Side-chain substitutions in a minibinder against an Acidithiobacillus Roadblock protein

The target was a Roadblock/LAMTOR2 domain-containing protein from Acidithiobacillus, possibly one domain of a longer chain.

Target sequence: MRTKKMQSILAELNDGSADIDASAIISTEGLMLASAISGEVSEDRAGAVMASISSLADRAMREFKLGNLEQLVMKGRNGYALMIQAGEYAALIVIGYGDGPEWSLALLRSIPAAGAISDLLTPGFGWSMEGPVGIPQGSI

The starting design was a 65-residue minibinder: MITVRIPRSEAIALLEKLARQKSPPAGFRNTVLDFIDADGRLLQRARPKRAGPRPSIINVIVEPD

Predicted starting complex, target first:
């Protein structure tokens, strides 16, 4: 049940952005909980690499007393990789290809996906919607 | 500061998804989204309910479809 929902979340994320070629959810210990991979990305290699990066990032945050990791952005010339903490136990991984500065758009688009994962795995507190003079939701 | 441009239809869909979330993910627990029209006017703000006093801000510029 959870695996089907996680697959659906990843598929929706990928469908919403043409430059996202792979997304995955990994556990805090690096176990791949779900993935949606297309194109040239190897699932096993991507999972292993991102787990190693997650471990090193956690060590760096502890060493420098920066608090818990929230997002890690790796921007390259030909694409990006994002690691976004979705809850206490999981991180969302997003890998995209493109020539532009598209990581920030992918980050924005990842918020609903990371939130859906968090809702599935860890309860919390929602968002407040605030507008000038109380503009009703959907009135943009 | 992060600035992102999206069409109005996407901004509406995003706001609807956020309104249904029970919890912001840990990676965005201290992140505010300011939705801004092309003229710079604030249209909508989405703020995590437990965000601290100095949140990170993503400026979302909403473009006409």
């Amino acid at each position: 049940m959870r695996t089907k929902k996680m697959q659906s979340i990843l598929a929706e994320l990928n469908d919403g952005s043409a430059d996202i070629d792979a997304s995955a959810i990994i556990s805090t210990e690096g176990l791949m909980l779900a993935s949606a991979i297309s194109g040239e990305v190897s699932e096993d290699r991507a999972g292993a690499v991102m787990a190693s990066i997650s471990s090193l990032a956690d060590r760096a945050m502890r060493e420098f007393k920066l608090g818990n990791l929230e997002q890690l952005v790796m921007k390259g010339r030909n694409g990006y990789a994002l690691m976004i903490q979705a809850g206490e136990y999981a991180a969302l991984i997003v890998i995209g290809y493109g020539d532009g500065p598209e990581w920030s758009l992918a980050l924005l688009r990842s918020i609903p996906a990371a939130g859906a994962i968090s809702d599935l795995l860890t309860p919390g507190f929602g968002w407040s919607m605030e507008g000038p003079v109380g503009i009703p939701q959907g009135s943009i | 500061m992060i600035t992102v441009r999206i069409p109005r239809s996407e901004a509406i869909a995003l706001l609807e998804k956020l309104a249904r979330q029970k919890s912001p993910p840990a990676g965005f627990r201290n992140t505010v989204l300011d939705f801004i029209d092309a003229d710079g006017r604030l249209l909508q703000r989405a703020r995590p309910k437990r965000a601290g006093p100095r949140p990170s801000i993503i400026n979302v510029i909403v473009e006409p479809d």

The site ran along a target helix from Trp103 to Asp119, through a loop into the strand from Trp127 to Glu130, and took in neighbouring strands bearing Gln71 and Gln85. All structures and binding outcomes here were computational estimates, and none was measured. Each mutant was compared with the parent sequence, meaning the best design up to that point. Substituted residues are the binder's, and their contact partners are the target's.

1. V4T/E10W changed a valine resting on target Ser104, Leu105 and Leu108, and a glutamate paired with Arg109. The mutant ranked far lower and could not be placed reliably. A hydroxyl beside the leucines, the loss of a charge pair, or both may have been responsible.

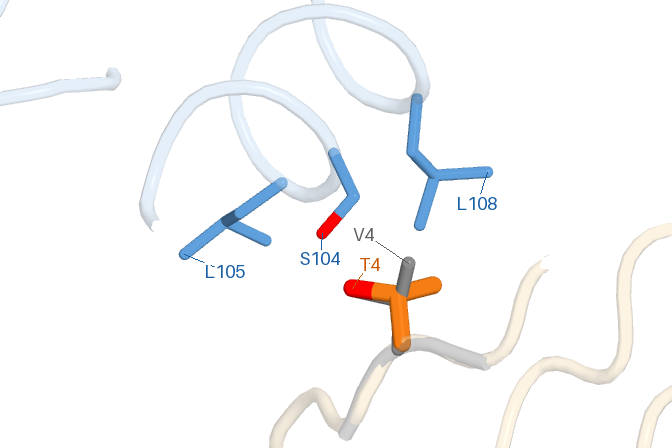
V4T overlaid on the parent pose near Ser104, Leu105 and Leu108, with the old side chain gray, the new one orange and target residues blue. The close-ups each come from a single predicted structure, whose polar contacts are dashed; only those that persist from model to model count as bonds in the text.

2. S23R/P48A replaced a loop serine that hydrogen-bonded to target Ser118, Asp119 and Thr122, and a proline lying against Trp127. The pair was expected to reduce affinity sharply, and no dependable complex emerged. Arginine was probably too long to reproduce serine's close-range bonds, though the proline may also have mattered.

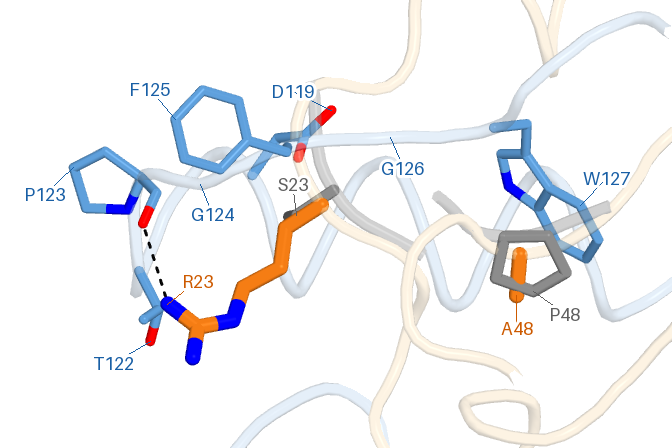
S23R/P48A beside target Asp119 and the stretch from Thr122 to Trp127.

3. In R8Y/A19F, the arginine had bonded to the backbone of target Ile140, while the alanine only grazed Met129. The ranking was essentially unchanged, and the parent sequence stayed. Tyr8 found no stable partner and Phe19 packed against Met129, so a loss and a gain may have cancelled.

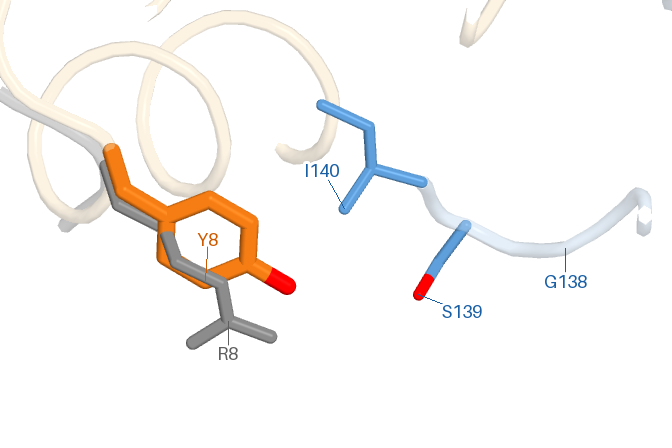
R8Y near target Gly138, Ser139 and Ile140.

4. L14Q/E16P altered two helical positions, a leucine touching target Leu108 and Pro112 and a glutamate with no persistent contact. This mutant ranked much lower, with its placement uncertain. Glutamine put a polar group on a hydrophobic patch, and proline could have disrupted the binder's helix.

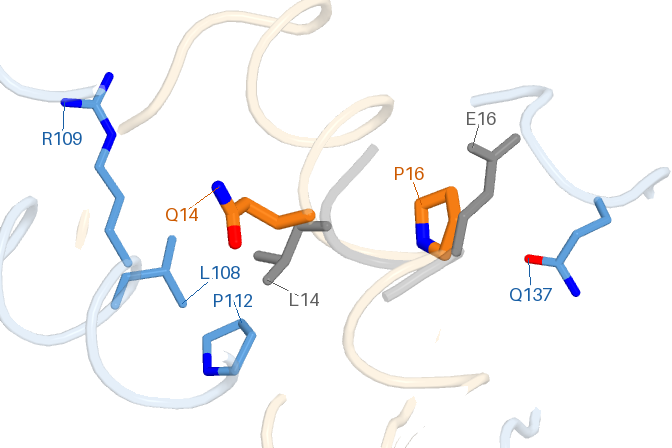
L14Q/E16P with target Leu108, Arg109, Pro112 and Gln137.

5. I2P/P24V exchanged an isoleucine on target Trp103 and a loop proline on Gly126 and Trp127. A large enhancement of affinity was expected, and this became the parent sequence. Pro2 added contact with Ser104, while Val24 kept its packing and gained a backbone hydrogen bond to Phe125. Valine has the amide hydrogen that proline lacks, a plausible explanation, although neither substitution was tested alone.

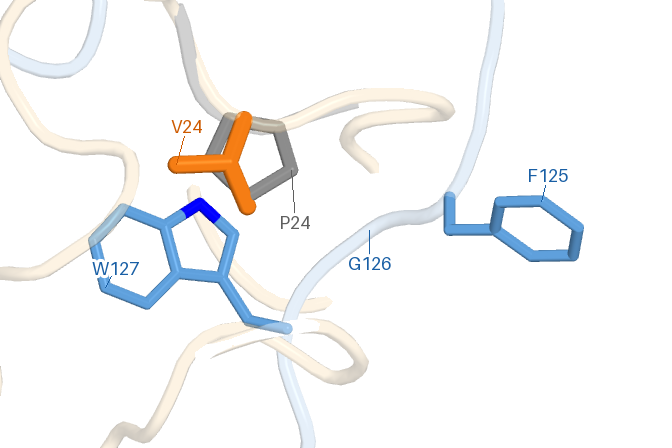
P24V beside target Phe125, Gly126 and Trp127.

6. A19S/A46V/R47Q involved two alanines on target Met129, the second also touching Trp127, and an arginine salt-bridged to Glu130. The mutant ranked lower. Ser19 and Val46 held the same partners and Gln47 kept its backbone bond to Ser128, but the packing and salt bridge with Glu130 disappeared, which was the likeliest cost.

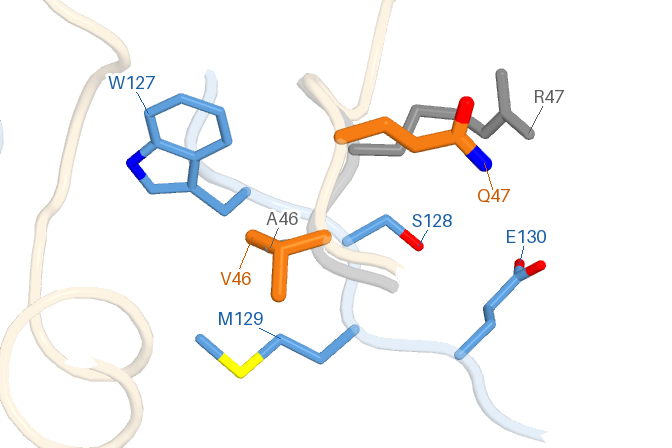
R47Q and A46V along target Trp127, Ser128, Met129 and Glu130.

7. K22N/G27S changed two loop residues that bonded through their backbones, the lysine to target Asp119 and Gly124, the glycine to Gln71 and Gln85. Expected affinity fell steeply, and no trustworthy pose was found. The loop may have needed glycine's small size or unusual backbone angles, but Asn22 could have contributed.

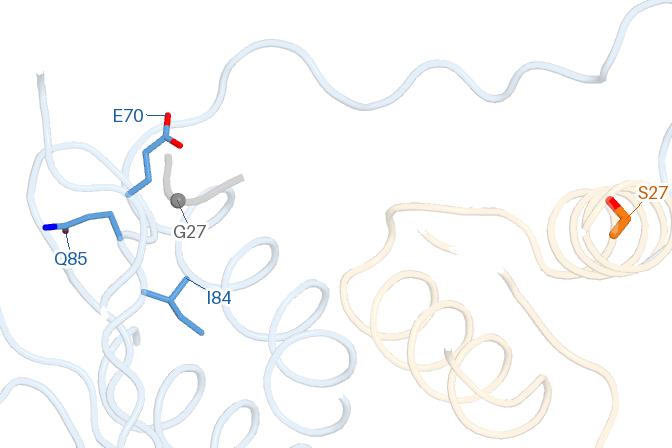
G27S overlaid on the parent pose near target Glu70, Ile84 and Gln85.

8. K22S/Q44L replaced the same lysine and a glutamine bonded to the backbone of target Glu130. It ranked below the parent sequence. Ser22 added a side-chain bond to Asp119, and Leu44 traded the glutamine's bond for packing on Met129 and Gln137. Binder Gln21 also lost its bond to Trp127, but these mixed changes did not clearly explain the decline.

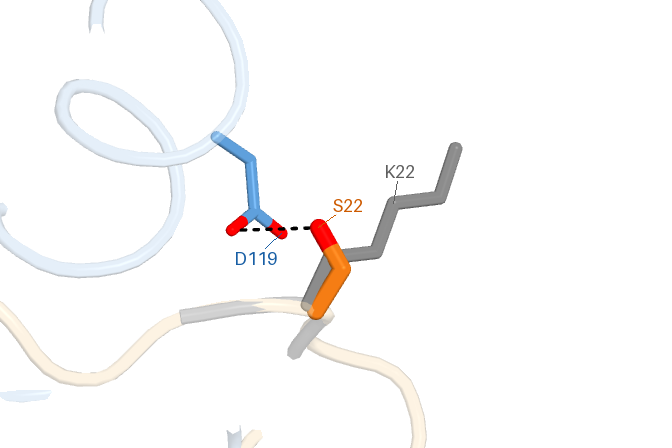
K22S next to target Asp119.

9. S23K/F35Y/R45E took the serine bonded to target Ser118 and Asp119, a phenylalanine on Ile140, and an arginine running alongside Glu130. The mutant ranked far lower and had no convincing binding mode. A long basic residue again seemed a poor substitute for Ser23, although Glu45 might also have repelled target Glu130.

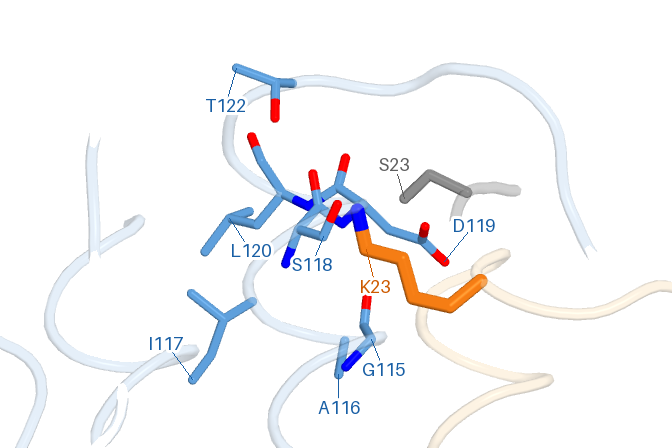
S23K overlaid on the parent pose near target Gly115 to Leu120 and Thr122.

10. V4A/L14M changed the valine on target Ser104, Leu105 and Leu108 and the leucine on Leu108 and Pro112. The pair was expected to enhance affinity and was carried forward. Ala4 still touched both leucines, Met14 kept its predecessor's partners, and binder Thr3 gained a backbone bond to Ser104. A smaller residue beside a more flexible one perhaps let the binder settle better against the helix.

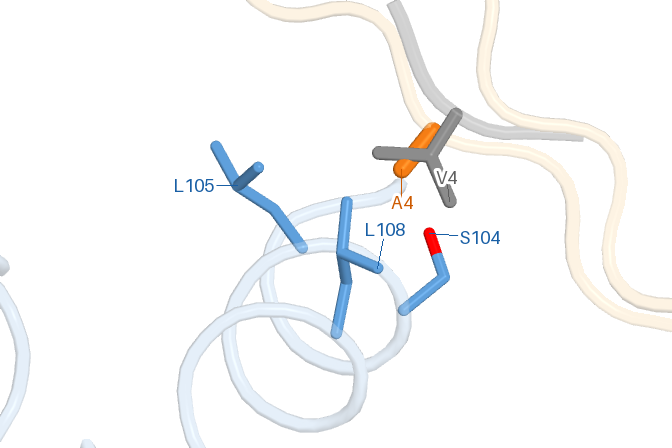
V4A against target Ser104, Leu105 and Leu108.

11. G27D/F28M replaced the glycine bonded to target Gln71 and Gln85, and a phenylalanine nestled among Gln71, Ile84, Leu107 and Ile111. The ranking dropped sharply, leaving the pose unresolved. As in mutant 7, a side chain at position 27 was suspect, here with a negative charge near target Glu70.

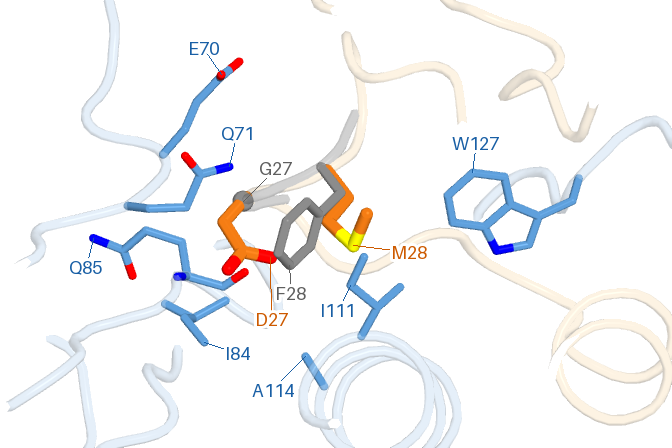
G27D/F28M overlaid on the parent pose near target Glu70, Gln71, Ile84, Gln85, Ile111 and Trp127.

12. V24L/F28L placed leucines where valine had met target Phe125, Gly126 and Trp127 and where phenylalanine had occupied the pocket by Ile111. A large reduction in affinity was expected, with no reliable model of the complex. Leucine may have crowded the first site or fitted the second poorly.

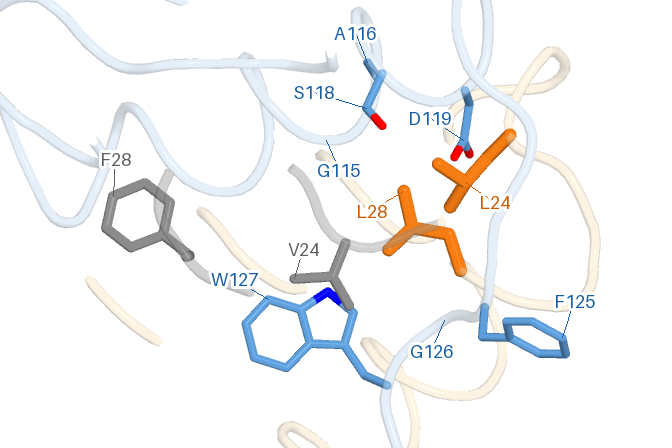
V24L/F28L overlaid on the parent pose near target Gly115, Ser118, Asp119 and Trp127.

13. K49R/R50A/V60L altered a lysine lying along target Gly126 to Ser128, an arginine on Phe125 and a valine on Leu108. This combination ranked lower, although all three kept their partners and Arg49 added a bond to the Trp127 backbone. Binder Thr3, Ala4 and Ile6 each lost a contact with the target helix, so the larger Leu60 may have displaced their strand.

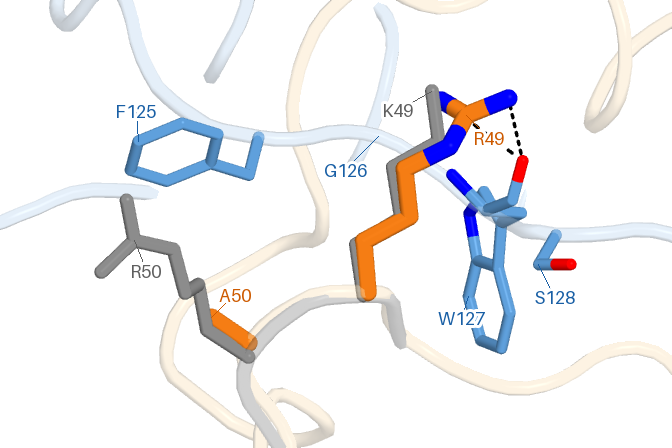
K49R/R50A beside target Phe125, Gly126, Trp127 and Ser128.

14. M14V/L42D/I58A shortened the methionine on target Leu108 and Pro112, and replaced a leucine on Pro132 and an isoleucine just brushing Ile111. It ranked much lower and could not be positioned with confidence. Valine has less reach and suits helices less well, but the other two substitutions also removed hydrophobic bulk, so the cause remained open.

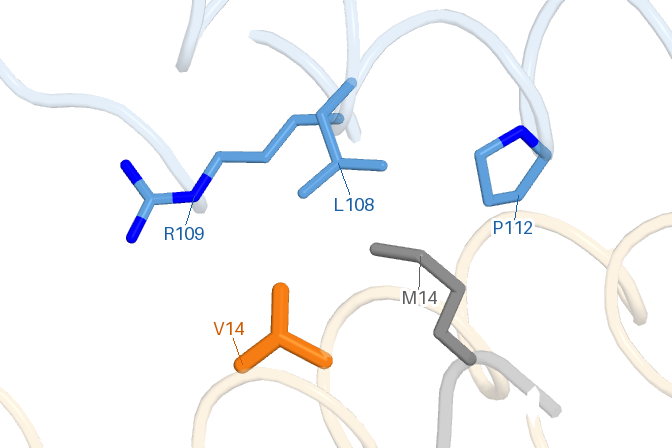
M14V overlaid on the parent pose near target Leu108, Arg109 and Pro112.

15. P25M/P48R removed two prolines, one against target Ala86, Ala114 and Gly115, the other against Trp127. The mutant was expected to reduce affinity greatly, and its pose was indeterminate. Both compact rings may have helped by fitting shallow surfaces and stiffening the binder's backbone.

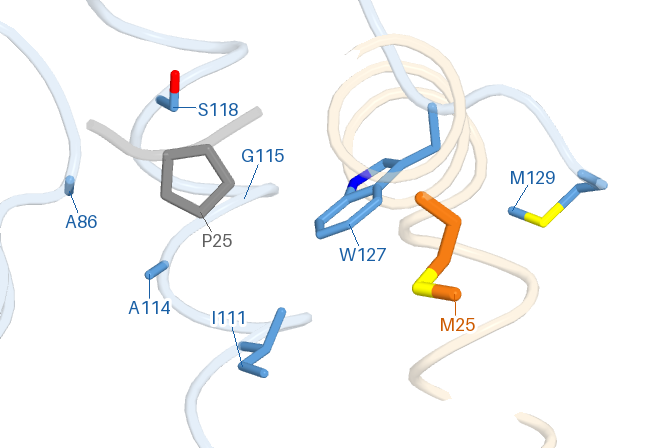
P25M overlaid on the parent pose near target Ala86, Ala114, Gly115 and Trp127.

16. E10Q/L15F/V62T changed the glutamate paired with target Arg109 and two aliphatic residues on Ile140. The result ranked lower. Gln10 made only a hydrogen bond to Arg109, Phe15 shifted to Met129, and Thr62 had no lasting contact. The weaker pairing and the lost Ile140 packing could each have contributed.

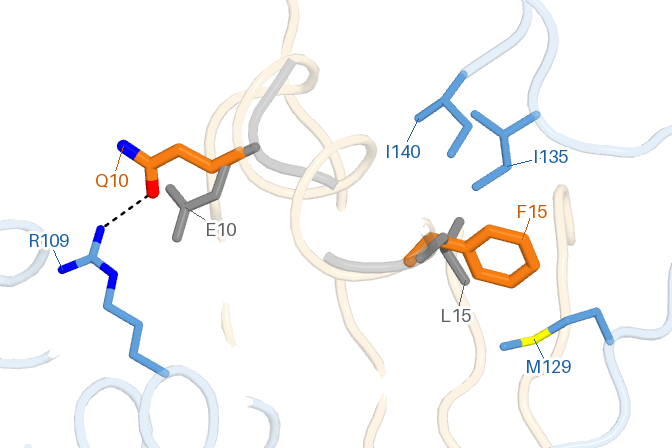
L15F and E10Q with target Arg109, Met129, Ile135 and Ile140.

17. P2I/F28M/Q44M restored isoleucine in place of the proline on target Trp103, and replaced the pocket phenylalanine and the glutamine bonded to Glu130. The mutant ranked higher and became the parent sequence. Ile2 stayed on Trp103, Met28 exchanged Leu107 for Trp127, and Met44 spread across Met129, Glu130, Gly131 and Gln137. Flexible hydrophobic chains probably suited these surfaces, though no substitution was isolated. In hindsight, G27D was the likelier problem in mutant 11, and P24V the likelier benefit in mutant 5.

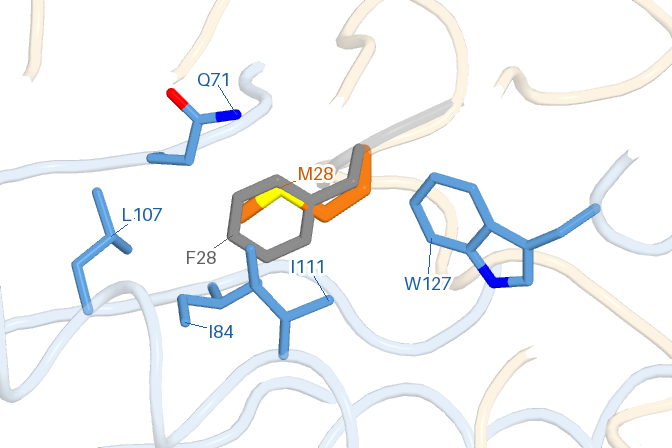
F28M among target Gln71, Ile84, Leu107, Ile111 and Trp127.

Mutant 17 was the best design overall. It carried V4A/L14M/P24V/F28M/Q44M, ranked far higher than the start, and had a confidently predicted interface.

Final sequence: MITARIPRSEAIAMLEKLARQKSVPAGMRNTVLDFIDADGRLLMRARPKRAGPRPSIINVIVEPD

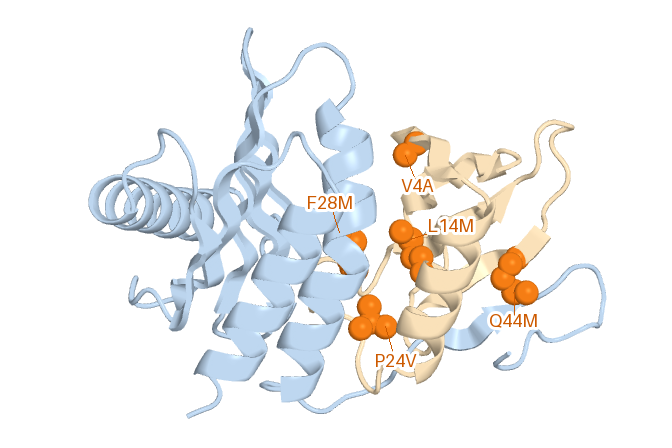
The final complex, with the target pale blue, the binder pale orange and side chains differing from the start as orange spheres.

The predictions favored a binder that gripped the target with a close-fitting loop, flanked by hydrophobic packing and a paired strand. In the loop, they favored small, polar Ser23 at target Ser118 and Asp119, Val24 with its backbone free to bond to Phe125, compact Pro25, and Gly27 against Gln71 and Gln85. Methionine suited binder position 28 by target Ile84, Ile111 and Trp127, while small Ala4 and flexible Met14 suited the patch around Leu108. Binder residues 44 to 49 followed the target's Trp127 strand, with Met44 and Pro48 supplying nonpolar contact. The preferred designs also kept salt bridges from binder Glu10 to target Arg109 and from binder Arg47 to target Glu130.

The predictions argued against long basic residues at binder position 23, serine or aspartate at 27, polar groups facing target Leu108, proline within the binder's helix, and loss of Pro25, Pro48 or either of those salt bridges. Because every mutant combined substitutions, each of these preferences remained an inference.